Antibody Fv variants against the y4uI helix-turn-helix domain

The target was the IS408-type helix-turn-helix domain of the putative transposase y4uI from Sinorhizobium fredii.

Target sequence: VREILKLRLDVGLSNRIIAKQLGVGETSVRDTLKRLHREGLTWPLPDTISDRELEQRLYGTPGKKAGRRKQSEPDWSAVAREL

Starting Fv, with its heavy chain (HC) and light chain (LC) each numbered sequentially: VH: EVQLVESGGGLVQPGGSLRLSCAASGFTFSNFSMNWVRQAPGKGLEWVGEIKNKAKGYTTHYAESVKGRFTISRDDSKNSLYLQMNSLKTEDTAVYYCARRFNLDPGVPDRGARERPWGQGTTVTVSS VL: DIVMTQTPLSLSVTPGQPASISCKSSQSLLNSDRVDLLNWVLQKPGQSPQRLIYEAFLYDSGVPDRFSGSGSGTDFTLKISRVEAEDVGVYYCMQELGLLTFGQGTKLEIK

The two are predicted to dock like this:
Amino acid sequence: VREILKLRLDVGLSNRIIAKQLGVGETSVRDTLKRLHREGLTWPLPDTISDRELEQRLYGTPGKKAGRRKQSEPDWSAVAREL
Amino acid sequence: EVQLVESGGGLVQPGGSLRLSCAASGFTFSNFSMNWVRQAPGKGLEWVGEIKNKAKGYTTHYAESVKGRFTISRDDSKNSLYLQMNSLKTEDTAVYYCARRFNLDPGVPDRGARERPWGQGTTVTVSS
Amino acid sequence: DIVMTQTPLSLSVTPGQPASISCKSSQSLLNSDRVDLLNWVLQKPGQSPQRLIYEAFLYDSGVPDRFSGSGSGTDFTLKISRVEAEDVGVYYCMQELGLLTFGQGTKLEIK
């Protein structure tokens, strides 16, 4: 999640290039930006926010960790499916 | 830091000519399409014209109000954008800004900066 | 050309109250990357224009969190949750999908 934000907001790459470079869907890149906005978070983020905390704030559900097990493979669509 | 600095404004009589310059720094100028925008006293922002980057053949486009009278050019080796204004009218009185196009071709990095899209402006007054 | 229409053209707001500015485009501003190429620009009295928001809802550095952008396609909104004296100026929407075009501007005043 943080890497998507860094490439988009610091480096300034397009959604398509980020998706290709990280092996994620283009929709997932845009959704991450929309979720950052919805949560009222601004880039750059404080150093005190860990990658795990950031992911939980953007993609957390009431079932939280139970619904997110595949850290080696981002499963953004499963977390955001109802939206 | 991205900077755009306009110069060359002044007082000129109707029918006269004036050449504006814009010096760019803090980014790879040759990768970007560049624009001129103006603001008449007490009026809103008005697009004047554009010049595309090298990859898009340096093609130009102009607002109908200035077509045939204004010519946009650039010198990538000097990181400079120019506006040649001929047959000036009182309606051309405005502050002229150069602006970098924010939206780049895919794959070209565009680091965000607060003042990157707009310079400080140079004032052109066309008056008898 | 893409026509940009702002409403209202003028706002007079009591300090601490919200403000909302609408911008509508004559065609969708989504590009092929599914990004809305809509900017909000503020021109404070006696100053050059400065960008606040790009891509409809992304903020330039130092923009206060009381500003928010929303919308997609043809309908966009800028909101100020609590207007402050420093927010006075003229707000423009502008699009970068085609040849640059601007809304007419919305003058924000404190009453």

All structures and outcomes described here were computational predictions, and none was verified in the laboratory.

The first step combined HC P109L in CDR-H3 with LC E55Q in CDR-L2, and was expected to reduce affinity relative to the starting design, which remained the baseline. HC P109 had rested against target V11 and L13, and LC E55 had formed a salt bridge with target R8. The variant could not be placed reliably on the target. Leucine removes the backbone restraint of proline and glutamine removes the charge, so either mutation could have been responsible.

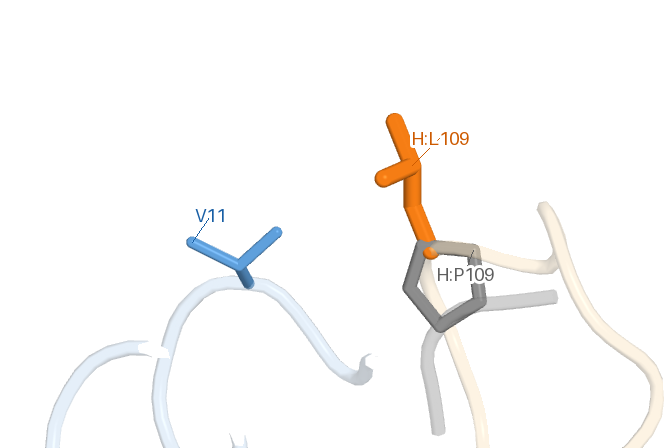
HC P109L near target V11, with the old binder laid onto the new pose, the old side chain in gray, the new one in orange and target residues in blue. Throughout, dashed lines are the polar contacts of just the one model drawn; a bond that most other predictions lack is treated as absent in the text.

LC D33E in CDR-L1, made with LC L58W in CDR-L2, gave a predicted loss. LC D33 had lain against target S14 and N15 and hydrogen-bonded to the backbone of N15 and R16, while LC L58 had made a hydrophobic contact with target L9. No dependable binding mode emerged. The tryptophan may have been too bulky for this site, although its effect was not isolated.

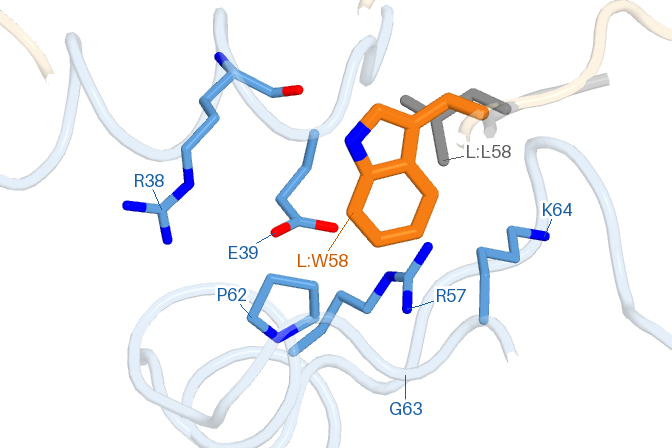
LC L58W with target R38, E39, R57 and P62 to K64, the old binder superimposed on the new pose.

With HC P106I in CDR-H3 and LC V35Q in CDR-L1, the modelled interaction became weaker. The proline had packed against target I17, and the valine had only grazed target R8 and N15. Because the variant's position was uncertain, the contacts could not distinguish a change in loop shape from a poor fit of the longer, polar glutamine.

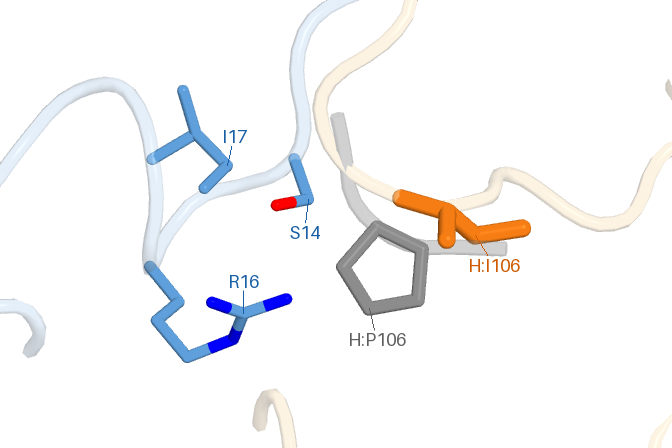
HC P106I with target S14, R16 and I17.

The CDR-L1 pair LC D33L and LC V35H was predicted to be harmful. No reliable complex was obtained. A leucine side chain cannot accept the hydrogen bonds that LC D33 had received from the target backbone, which offered one plausible cause. The larger histidine might also have crowded target R8 and N15.

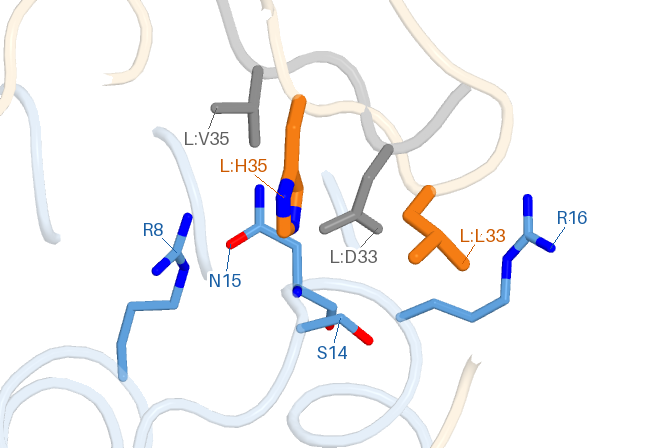
LC D33L and LC V35H with target R8, S14, N15 and R16.

LC Y59T, in CDR-L2, was predicted to be harmless, but offered no advantage and was not retained. The tyrosine had packed against target H37 and hydrogen-bonded to it, whereas threonine only brushed target T42. The backbone of LC F57 gained a hydrogen bond to target H37, perhaps in compensation. Elsewhere, HC D110 lost its backbone bond to target V11, and LC L58 left target L9.

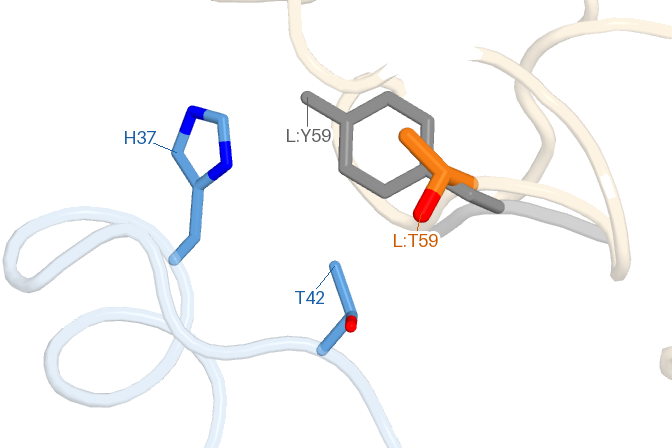
LC Y59T with target H37 and T42.

LC S32D and LC D33E, adjacent in CDR-L1, were together expected to enhance affinity, and both entered the baseline. LC D32 kept the backbone hydrogen bond to target R16 and added a salt bridge to it. LC E33 gave up the contacts with target N15, but hydrogen-bonded to target S14 and the R16 backbone, and also packed and formed a salt bridge with R16. An acidic loop thus appeared to suit this arginine. Since LC D33E was tolerated here, LC L58W became the likelier cause of the predicted loss in the second step.

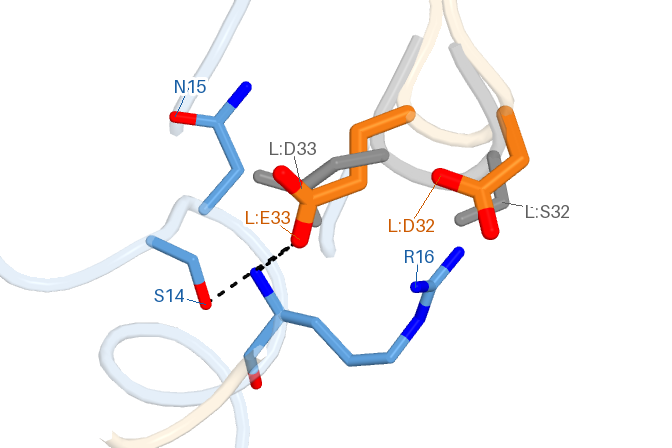
LC S32D and LC D33E with target S14, N15 and R16.

In CDR-L2, LC Y59H with LC D60S produced a slight predicted gain, and the pair was carried forward. In this baseline the tyrosine had only glanced against target H37 and T42. The histidine made no persistent contact, nor did either residue at LC position 60, so the contacts did not explain the small difference.

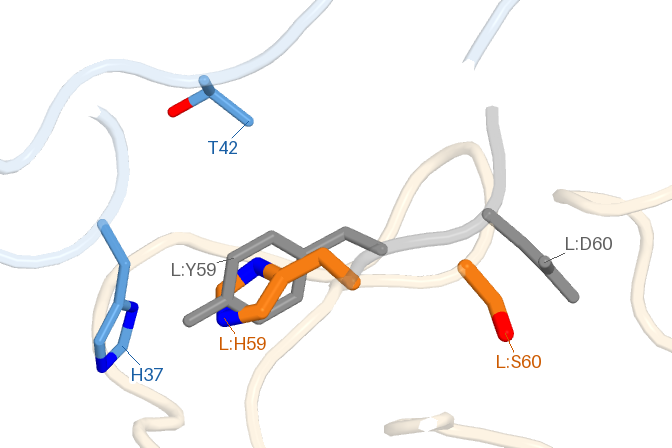
LC Y59H and LC D60S with target H37 and T42.

HC E115K and HC R116D reversed neighbouring charges in CDR-H3, and the modelled interaction became stronger. Both were adopted. Neither position held a steady contact with the target before or after. An indirect effect on loop conformation or electrostatics was possible, but could not be assigned to either mutation.

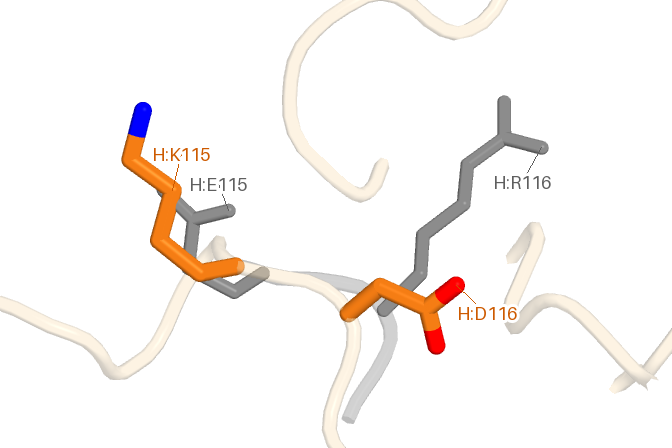
HC E115K and HC R116D, with no target residue near enough to be drawn.

LC R34G in CDR-L1 was expected to reduce affinity and was set aside. The arginine had packed against target R30 despite their shared positive charge, and glycine hardly reached that residue. The lost packing, or the added flexibility of glycine beside the acidic residues of the loop, probably outweighed any relief from repulsion.

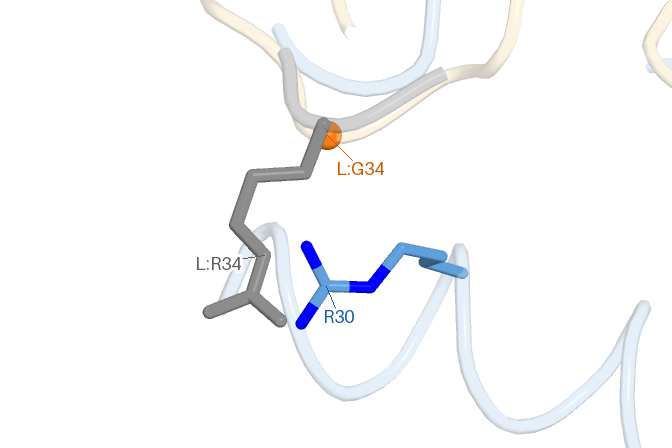
LC R34G with target R30.

HC P106S, combined with the reversion LC D32S, left predicted affinity about the same, and the baseline was kept. The HC serine did not maintain the proline's contact with target I17, and the LC serine only skimmed target R16 where aspartate had formed a salt bridge. Both interactions therefore seemed dispensable in this background, the latter perhaps because LC E33 was still available to engage target R16.

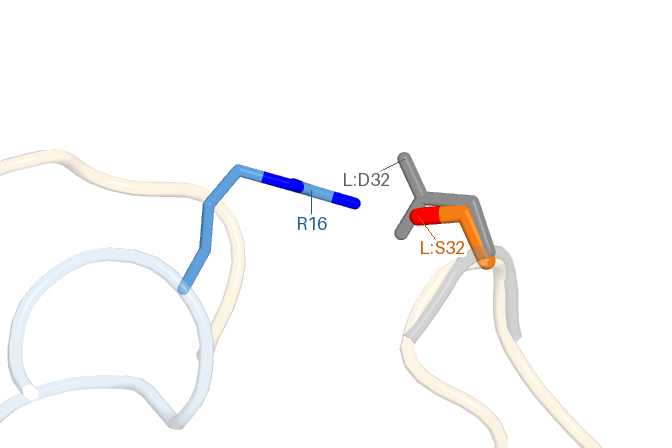
LC D32S with target R16.

The reversion LC S60D, together with LC L99P in CDR-L3, brought a large predicted loss. Neither site contacted the target steadily in either design, yet the CDR-H3 contacts shifted. HC D110 lost its backbone hydrogen bond to target G12, and HC R111 lost its backbone bond and packing with target V11. New contacts from HC P106 and HC G107 to target S14, and from LC E33 to target N15, did not compensate. As replacing LC D60 had accompanied only a slight change earlier, the proline was the stronger suspect, possibly through distortion of the loop next to CDR-H3.

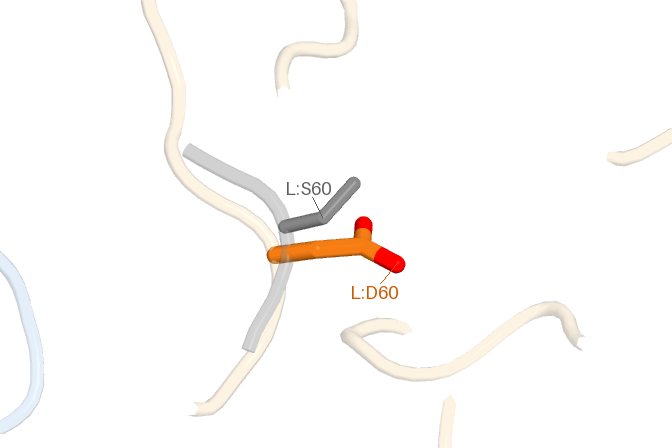
LC S60D, with no target residue near enough to be drawn.

HC P106S alone was predicted to be neutral and was not adopted. Proline's packing against target I17 gave way to light contact with S14 and I17, while HC P109 gained packing against target V11. The position evidently tolerated a small polar residue, which also suggested that LC D32S had been close to neutral when paired with it.

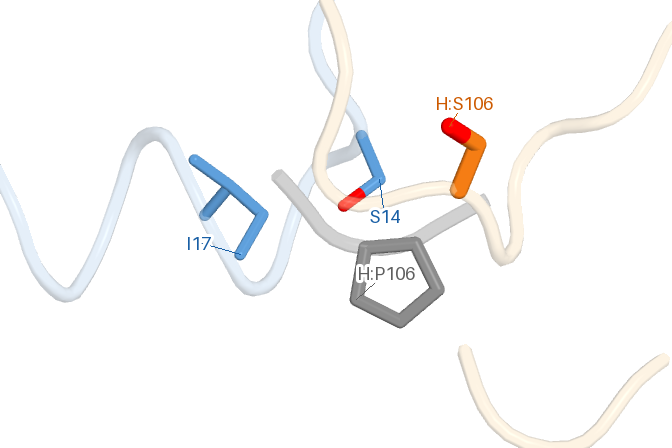
HC P106S with target S14 and I17.

When HC P106F and HC P109V were introduced together in CDR-H3, the modelled interaction became much weaker. Despite its size, phenylalanine barely met target G12 and I17, and valine lay against target V11 where proline had lain against L13. HC D110 now packed against target G12 without its backbone hydrogen bond, and HC R111 lost its bond and packing with target V11. The prolines may have helped to shape the loop for this pairing. Given the tolerance for serine at HC position 106, the cause was more probably bulk there, the loss of HC P109, or both.

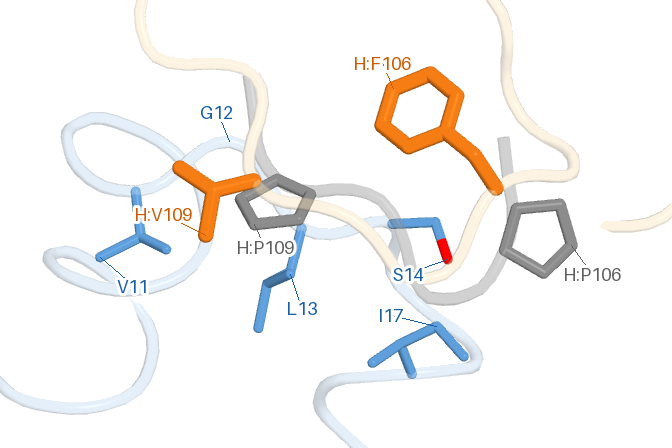
HC P106F and HC P109V with target V11, G12, L13, S14 and I17.

HC D110Y with HC R114W, also in CDR-H3, was predicted to be very harmful. HC R114 had packed against target L9 and W43, hydrogen-bonded to the L9 backbone and formed a salt bridge with target D10, whereas tryptophan merely rested against D10. The tyrosine packed against target G12 and kept the backbone bond to it, but lost the one to V11. HC P109 also parted from target L13, and HC R111 from target V11. Added contacts from HC P106 to target S14 and from LC E33 to target N15 did not offset this. One or both aromatic rings had probably displaced the loop.

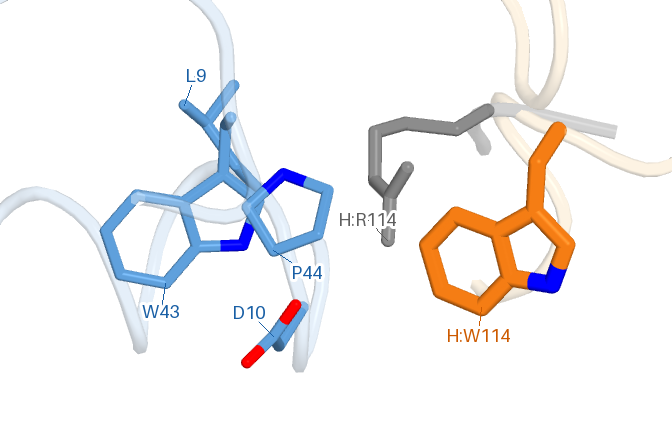
HC R114W with target L9, D10, W43 and P44.

A large predicted loss followed the single CDR-L2 mutation LC F57N.

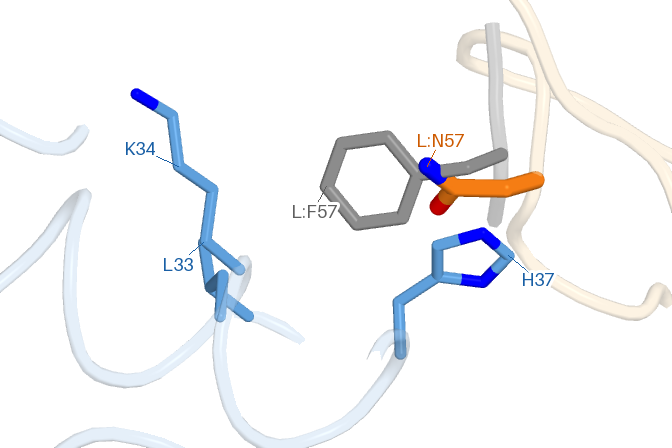
LC F57N with target L33, K34 and H37.

HC A113V in CDR-H3 was predicted to be helpful and joined the baseline. Alanine had made no lasting contact, whereas valine packed against target G12. Glycine leaves its backbone accessible, and the modestly larger, branched side chain probably covered a surface that alanine was too short to reach.

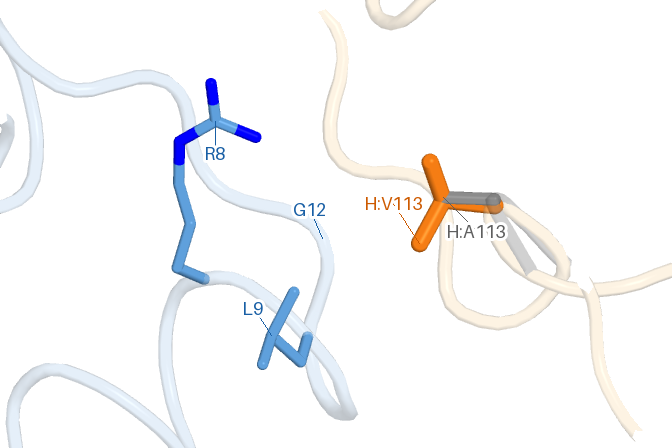
HC A113V with target R8, L9 and G12.

HC R114W, made alone on this baseline, was expected to reduce affinity greatly and was rejected. The arginine had lain against target L9 and W43, and with tryptophan the Fv found no well-defined position. This mutation was therefore damaging in the model even without HC D110Y. A flexible, positively charged side chain appeared to fit beside target L9, D10 and W43 better than a rigid indole.

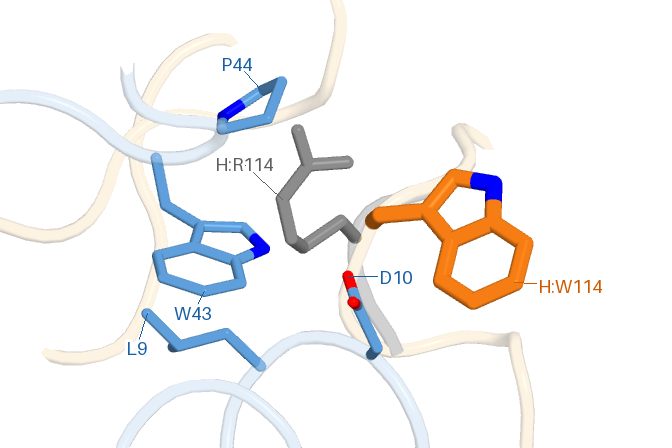
HC R114W alone, with target L9, D10, W43 and P44.

The best design overall carried HC A113V, E115K and R116D, together with LC S32D, D33E, Y59H and D60S. Its modelled interaction was far stronger than that of the starting Fv, although the interface was predicted with only moderate confidence. In this complex LC H59 packed against target T42, and the framework residues LC D65 and LC G69 hydrogen-bonded to target T42 and H37, respectively.

Final sequence: VH: EVQLVESGGGLVQPGGSLRLSCAASGFTFSNFSMNWVRQAPGKGLEWVGEIKNKAKGYTTHYAESVKGRFTISRDDSKNSLYLQMNSLKTEDTAVYYCARRFNLDPGVPDRGVRKDPWGQGTTVTVSS VL: DIVMTQTPLSLSVTPGQPASISCKSSQSLLNDERVDLLNWVLQKPGQSPQRLIYEAFLHSSGVPDRFSGSGSGTDFTLKISRVEAEDVGVYYCMQELGLLTFGQGTKLEIK

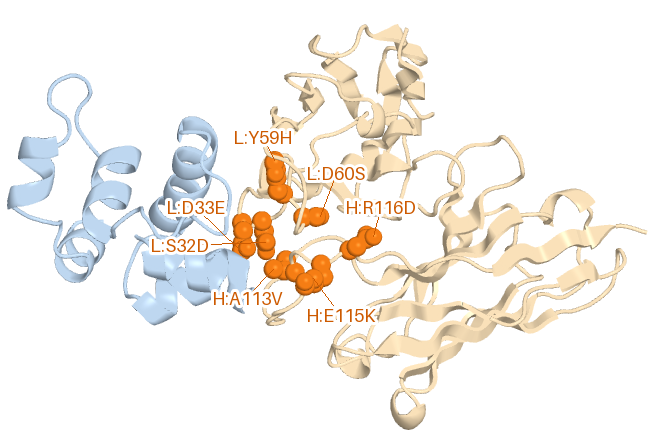
The whole final complex, with the target in pale blue, the binder in pale orange and side chains that differ from the start as orange spheres.

Taken together, the predictions favored a CDR-H3 whose backbone at HC D110 and R111 paired with target G12 and V11, supported by valine at HC 113, arginine at HC 114 and probably proline at HC 109. The combination of HC K115 and D116 was also preferred, without direct contact. On the light chain they favored the aromatic LC F57, which packed against target L33, K34 and H37. Its ring suited the nonpolar parts of these helical side chains, and the small, polar asparagine, which gave no reliable pose, probably could not cover them. They further favored acidic side chains near target S14 and R16, although LC D32 appeared dispensable beside LC E33, and arginine over glycine at LC 34. LC E55 and L58 complemented target R8 and L9, but were never varied alone. HC 106 tolerated serine and LC 59 tolerated smaller polar residues. The predictions disfavored asparagine at LC 57, tryptophan at HC 114 and combinations, even away from the interface, that drew the CDR-H3 backbone off target V11 and G12.